# Fitting an antibody to the sulfurtransferase TusB

This site on TusB, from an unclassified Nitrospirota organism, mixes hydrophobic methionine, leucine and isoleucine side chains with threonines and charged residues. A binder has to cover the nonpolar surface while leaving the polar groups either paired or open to water.

Target sequence: MIVMIKSAPDTTDGALGLNLATQSGADLVLMQNGVYFAQKNRLGTFSGNVYVMDDDKRLRGLKDSDLDERAKIIDYDKLTDIITGGKKVTGMF

Starting antibody Fv: VH: QVQLQQSGAELVKPGASVKISCKASGVDSRILFINWVKQRPGKGLEWIGQIFVYKGKTNYNGKFKGKATLTADKSSSTAYMQLSSLSSEDSAVYFCARDPYFDFDGGMAYWGQGTSVTVSS VL: DIQMTQTTSSLSASLGDRVTISCRASQDVEGFLNWYQQKPDGTVKLLIYYSSFLASGVPSRFSGSGSGTDYSLTISNLEQEDIATYFCQQSWYYPYTFGGGTKLEIK

Backbone model:
Amino acid sequence: MIVMIKSAPDTTDGALGLNLATQSGADLVLMQNGVYFAQKNRLGTFSGNVYVMDDDKRLRGLKDSDLDERAKIIDYDKLTDIITGGKKVTGMF
Amino acid sequence: QVQLQQSGAELVKPGASVKISCKASGVDSRILFINWVKQRPGKGLEWIGQIFVYKGKTNYNGKFKGKATLTADKSSSTAYMQLSSLSSEDSAVYFCARDPYFDFDGGMAYWGQGTSVTVSS
Amino acid sequence: DIQMTQTTSSLSASLGDRVTISCRASQDVEGFLNWYQQKPDGTVKLLIYYSSFLASGVPSRFSGSGSGTDYSLTISNLEQEDIATYFCQQSWYYPYTFGGGTKLEIK
């Protein structure tokens, strides 16, 4: 399963999205303010793949060195491959 | 902010074709999925199919293959549905619906206003 | 195809009531179950996605629950604006399918 998060870590929706992804063993796609989850020490016990939208990261001034080592920075072509790759996708976080 | 605007009502003859449009605004077309849903008067909802506007990839309900053809223009964020060989069973309201940010698994947060198609002999 | 069944086609309740609308899938849909509201004017909006998550802008008096094949929508403290038809819809397998709807009326 893929969980998409657009909300910041300090929001109810963002926290719900991370919790769902952790409990379901999902991969994360982080967009908009959700890219802040890719900062170090933001993911708790989550162990899946972490995908970060490059445009949203750069817009918010995040450097690659600010990110968790698991963070895989992606563009929209890679996002397309991920969301059409056969895994179920859920978002609203 | 997100709006889906559908083309106007159609009154058509049996055997004809009709093409209805769904223009999305306030949305990033690079992750835009548009679903099409049929509702006959007093009936439930039927999913026709969806189109990934950025790449043009389609998924159809097999019931509507050969009846419906989904296309898109990514530069204008507009999806189209053509219905062919119209019969009285095709008389319905047709909705477009989408949620590129919140529910890619078929949850449809935003709906167009509906397009009425009436097939009369 | 996965068949979605809403055995109650219409429901009558009073303002302030708590109502529950049931939905059954013909096979496990793994929580990929959504709820929609269609107002009398024909407008449709998403209420609940992934069985229990509240869509943006939806009042907290709406809630969803269930798993496997059995799902429910609950409306607490029923209001006049809740007069509508409610549809469940599975998004686990193509084609996506809807329940037959439950029309809610206020007496």

All structures and effects on binding described here are computed predictions, not measurements. Numbering runs sequentially along each chain. Antibody residues are labelled heavy or light, and all others belong to TusB. Each variant is compared with its parent, the best design up to that point.

## 1. Light G31N and S91A

Light Gly31 has no steady target contact, while light Ser91 hydrogen-bonds through its backbone to Lys88. Predicted binding improves, and this variant becomes the parent.

Light Ala91 keeps the bond, which needs no hydroxyl, and light Asn31 finds no steady partner. Elsewhere, heavy Tyr101 gains a hydrogen bond to Gln32 and light Phe53 reaches Leu16. Neither mutation can be credited alone.

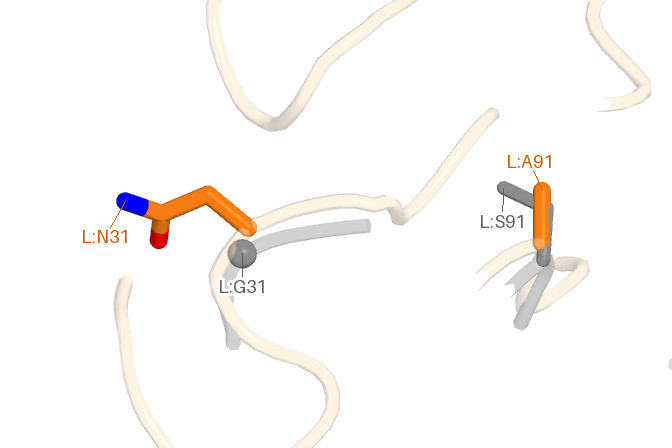
Light S91A and G31N, with old side chains gray and new ones orange; target residues, blue in other close-ups, are too distant to draw. Here and below, any dashes link polar atoms that lie close in one sampled model; the text follows the consensus of the predictions, so the two can differ.

## 2. Heavy G56S

Heavy Gly56, in CDR-H2, makes no lasting contact with TusB. The substitution is neutral for predicted affinity, so the parent stays. The serine also lacks a partner, and the bond from heavy Tyr101 to Gln32 disappears without evident cost.

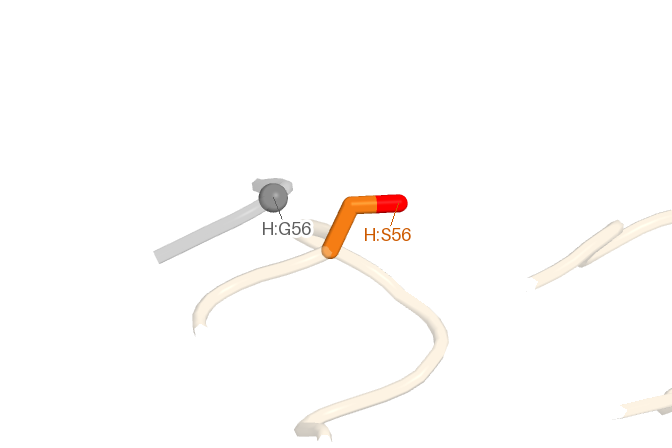
Heavy G56S, with no target residue near enough to draw.

## 3. Light F32Y

Light Phe32, in CDR-L1, rests against Met1 and Lys88. Modelled engagement wanes, and the mutation is dropped.

The tyrosine keeps Lys88 but loses Met1, while contact with Met92 passes from heavy Phe102 to light Leu46 and light Tyr49. The added hydroxyl may be awkward to accommodate beside the nonpolar Met1 side chain.

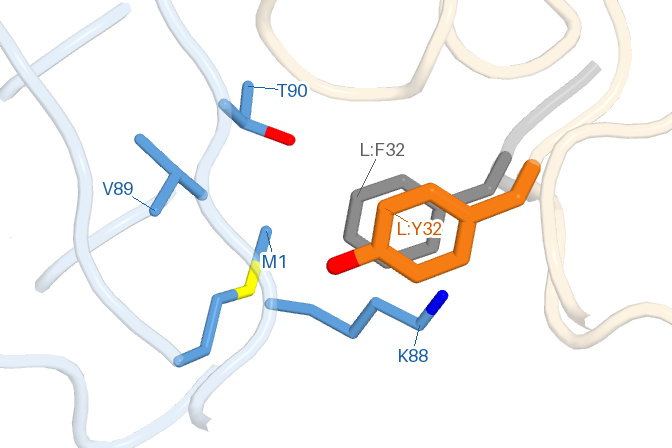
Light F32Y with target Met1, Lys88, Val89 and Thr90.

## 4. Heavy G107D

Heavy Gly107, in CDR-H3, has no steady partner on TusB. Computed binding improves, and the mutation is carried forward.

The aspartate makes no steady contact either. Heavy Tyr54 now meets Thr80, heavy Tyr101 meets Thr90, and heavy Lys57 bonds to the Thr84 backbone, while contacts with Gln32, Met92 and Leu16 are lost. Replacing a flexible glycine may help indirectly by restricting the loop's shape.

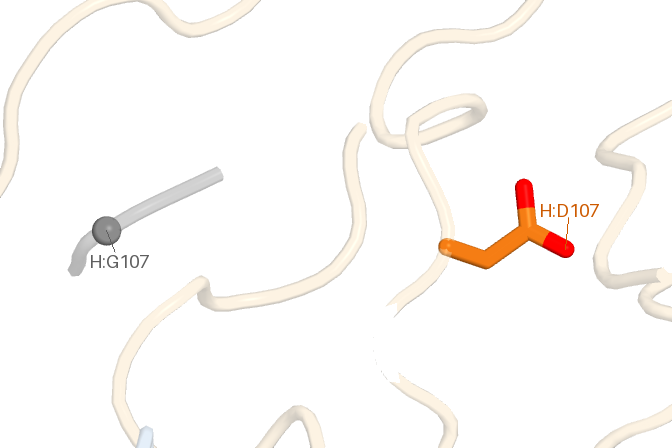
Heavy G107D, with the old binder laid onto the new pose and no target residue close enough to show.

## 5. Light F32I and F53L

Light Phe32 contacts Met1 and Lys88, and light Phe53, in CDR-L2, lies against Phe93. The substitutions reduce predicted affinity and are not kept.

Light Ile32 only grazes Met1, Leu20 and Thr90, and light Leu53 scarcely reaches Asp13 and Leu16. Heavy-chain hydrogen bonds to Tyr76 and Thr84 also disappear. Both replacements are hydrophobic, which suggests that the reach or flat shape of at least one ring matters.

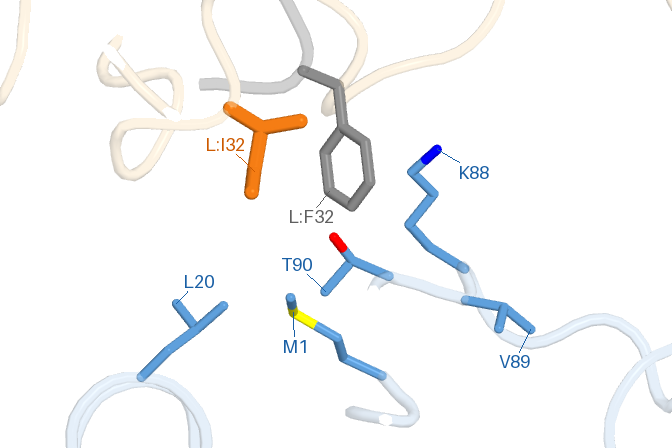
Light F32I with target Met1, Leu20, Lys88, Val89 and Thr90.

## 6. Heavy D28I, G56S and A109D

Heavy Asp28, in CDR-H1, hydrogen-bonds to Tyr76; heavy Gly56 and heavy Ala109 have no steady contacts. Predicted engagement intensifies, and all three mutations enter the parent.

None of the new residues touches TusB consistently. However, the heavy Arg30 backbone now bonds to Tyr76, heavy Phe33 meets Thr84, and heavy Lys55 forms a salt bridge with Asp77. The benefit appears indirect. G56S is neutral alone in variant 2, but the individual contributions here are unresolved.

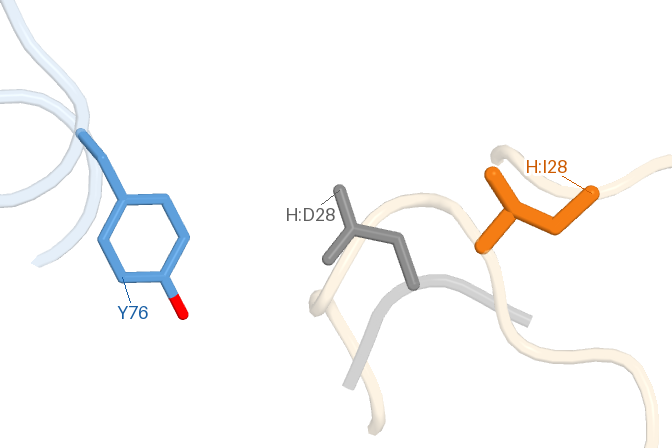
Heavy D28I with target Tyr76.

## 7. Light Y50N, F53R and A91R

Light Tyr50 covers Leu20, light Phe53 contacts Phe93, and the light Ala91 backbone bonds to Lys88. Predicted binding deteriorates sharply, and the parent stands.

The complex cannot be modelled reliably, so there are no new contacts to interpret. Placing polar groups against hydrophobic partners and crowding light position 91 are both plausible causes.

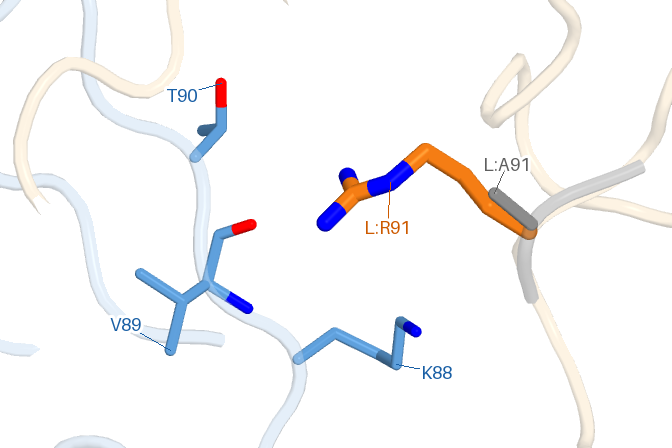
Light A91R, laid onto the earlier design's pose, with target Lys88, Val89 and Thr90.

## 8. Heavy S29G and R30L

In CDR-H1, heavy Ser29 brushes Tyr76, while heavy Arg30 leans on that residue and bonds to it through the backbone. The substitutions are neutral for computed affinity and are not adopted.

Heavy Gly29 still brushes Tyr76, and heavy Leu30 preserves both of the arginine's interactions, so the positive charge seems dispensable.

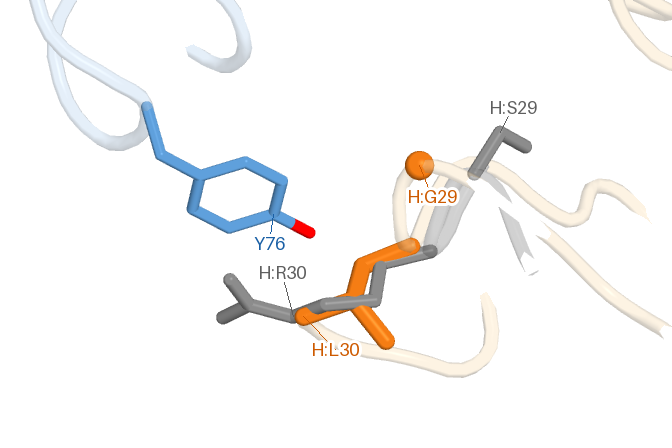
Heavy R30L and S29G with target Tyr76.

## 9. Heavy I31V, F102I and F104Q

Heavy Ile31 touches Met31. In CDR-H3, heavy Phe102 covers Ile83 and Val89, and heavy Phe104 meets Met4, Met31 and Gly91. Modelled engagement wanes greatly, and the variant is set aside.

Heavy Val31 makes only glancing contacts, heavy Ile102 loses Ile83, and heavy Gln104 loses Gly91 while staying beside both methionines. Thinner packing and a polar amide in nonpolar surroundings could each contribute.

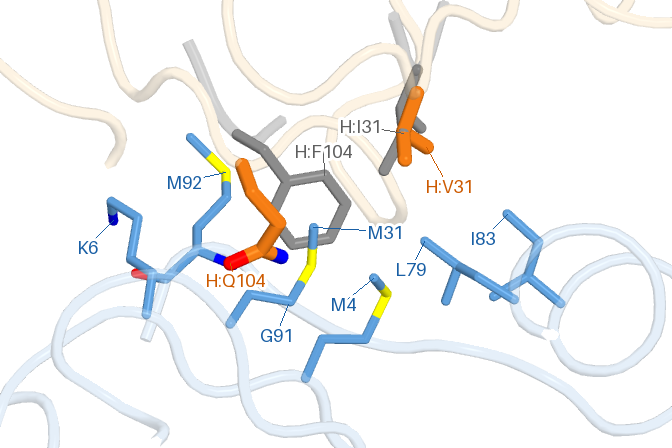
Heavy F104Q and I31V with target residues including Met4, Met31, Leu79, Ile83 and Gly91.

## 10. Heavy Y110N and light Y49F

Heavy Tyr110 makes marginal contact with Met92, which sits against the framework residue light Tyr49. Predicted binding remains comparable, leaving the parent in place.

Heavy Asn110 has no steady contact, while light Phe49 still covers Met92. The ring at light position 49 probably matters more than its hydroxyl.

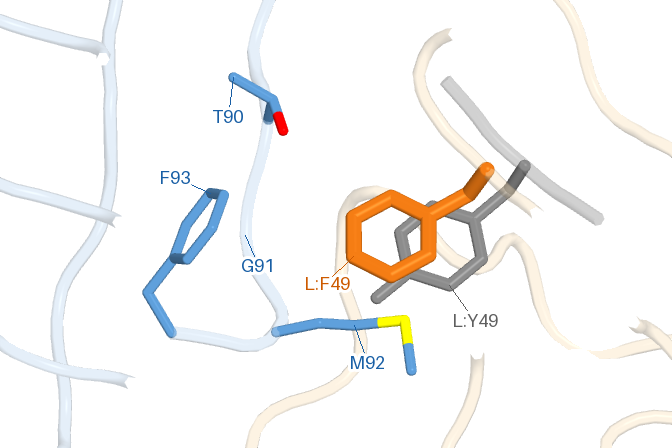
Light Y49F with target Thr90, Gly91, Met92 and Phe93.

## 11. Light Y50R

Light Tyr50, in CDR-L2, lies against Leu20. The substitution reduces predicted affinity and is discarded.

The arginine keeps Leu20 and adds Thr90, while a hydrogen bond to Lys88 shifts from light Tyr96 to the light Trp92 backbone. The contacts alone do not explain the loss, though a flexible, charged side chain may cover leucine less favorably than a ring.

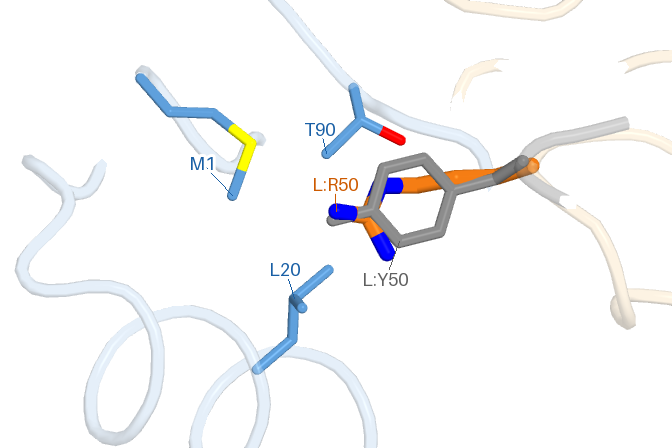
Light Y50R with target Met1, Leu20 and Thr90.

## 12. Heavy F102Y and F104I

Heavy Phe102 contacts Ile83 and Val89, and heavy Phe104 contacts Met4, Met31 and Gly91. Computed engagement intensifies, and this variant becomes the parent.

Heavy Tyr102 retains both partners, heavy Ile104 keeps only Met31, and the light Trp92 backbone replaces light Tyr96 in bonding to Lys88. These contacts do not account for the gain. Comparison with variant 9 suggests keeping heavy position 102 aromatic and heavy position 104 nonpolar, although neither is tested alone.

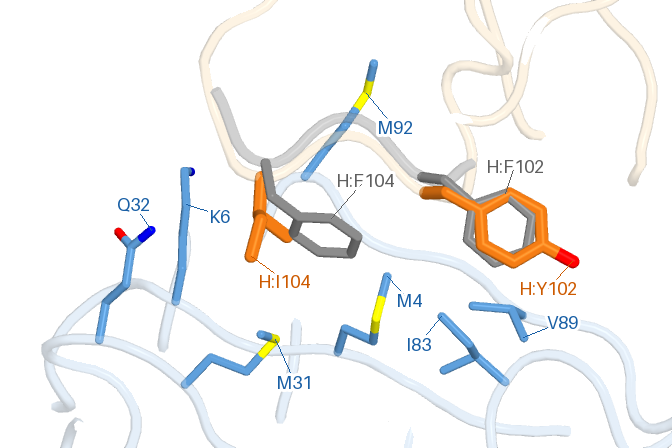
Heavy F104I and F102Y with target residues including Met4, Met31, Ile83 and Val89.

## 13. Heavy F52V

Heavy Phe52, in CDR-H2, spans Thr80, Ile83 and Thr84 on a target helix. Predicted binding deteriorates severely, so the phenylalanine stays.

The valine reaches only Thr84. Heavy Lys55 switches its salt bridge from Asp77 to Asp81, heavy Arg30 loses its bond to Tyr76, and heavy Ile31 leaves Met31. Valine is probably too short to bridge adjacent helical turns.

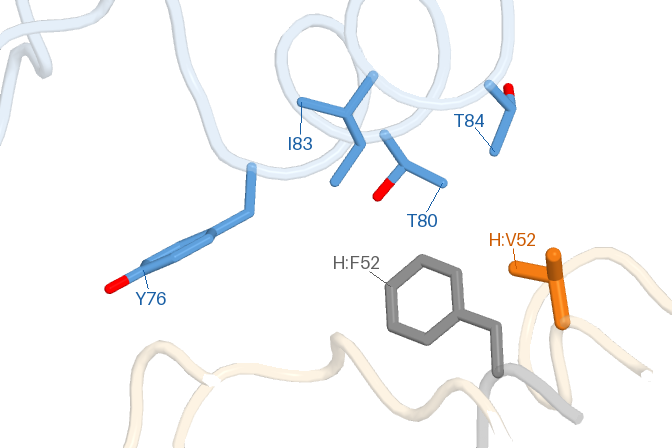
Heavy F52V with target Tyr76, Thr80, Ile83 and Thr84.

## 14. Light A91L

Light Ala91, in CDR-L3, contacts Lys88 through a backbone hydrogen bond. The substitution greatly reduces modelled affinity and is rejected.

That bond survives, but the heavy chain loses its Tyr76 hydrogen bond and Asp77 salt bridge. Extra bulk may disturb how the two chains sit on TusB, which would also fit the tolerance of serine and alanine and the result with arginine in variant 7.

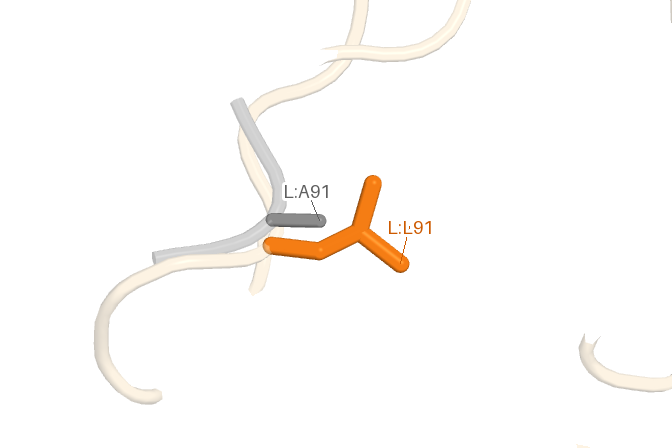
Light A91L, with no target residue near enough to draw.

## 15. Heavy K57Q and light Y49G

Heavy Lys57 rests on Thr84, and light Tyr49 on Met92. Predicted engagement wanes steeply, and the parent is retained.

Both replacements only skim their partners, and the pose shifts. New contacts form, including a bond from heavy Tyr54 to Asp77, but the Tyr76 bond and Asp77 salt bridge are lost. Since phenylalanine is tolerated at light position 49, removing the ring is a plausible cause, though heavy K57Q may share responsibility.

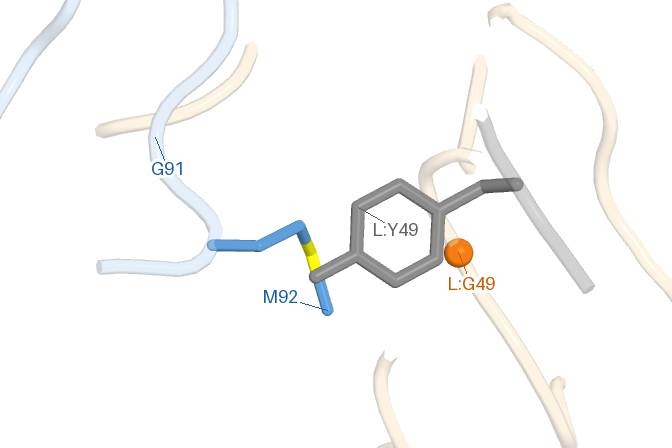
Light Y49G with target Gly91 and Met92.

## The resulting design and what the site favors

Variant 12 is the best design, with a confidently modelled interface and far better predicted binding than the start. It carries heavy D28I, G56S, F102Y, F104I, G107D and A109D, together with light G31N and S91A.

Final sequence: VH: QVQLQQSGAELVKPGASVKISCKASGVISRILFINWVKQRPGKGLEWIGQIFVYKSKTNYNGKFKGKATLTADKSSSTAYMQLSSLSSEDSAVYFCARDPYYDIDGDMDYWGQGTSVTVSS VL: DIQMTQTTSSLSASLGDRVTISCRASQDVENFLNWYQQKPDGTVKLLIYYSSFLASGVPSRFSGSGSGTDYSLTISNLEQEDIATYFCQQAWYYPYTFGGGTKLEIK

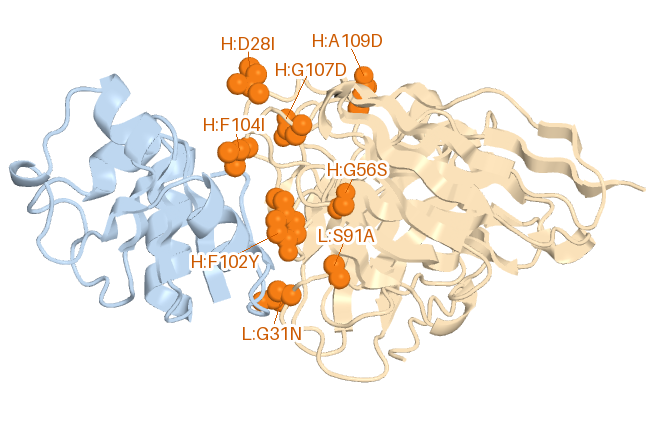
The whole final complex, with TusB pale blue, the antibody pale orange and side chains that differ from the start as orange spheres.

The predictions favor aromatic cover across this site. Single mutations support heavy Phe52 over Thr80, Ile83 and Thr84, light Phe32 against Met1 and Lys88, and light Tyr50 on Leu20. Combined mutations suggest, less firmly, rings at light 49 for Met92, light 53 for Phe93 and heavy 102 for Ile83 and Val89, with nonpolar side chains at heavy 31 and heavy 104 for Met31.

The modelled polar contacts rely largely on the antibody's backbone: CDR-H3 pairs with Gly91 and Met92, CDR-L3 with Lys88, and heavy position 30 with Tyr76. Heavy Lys55 adds a salt bridge to Asp77. Side chains without direct contacts also count, as the predictions favor aspartate over glycine at heavy 107 and a small residue at light 91.

They disfavor shrinking the ring at heavy 52, adding a hydroxyl at light 32, placing arginine at light 50 and adding bulk at light 91.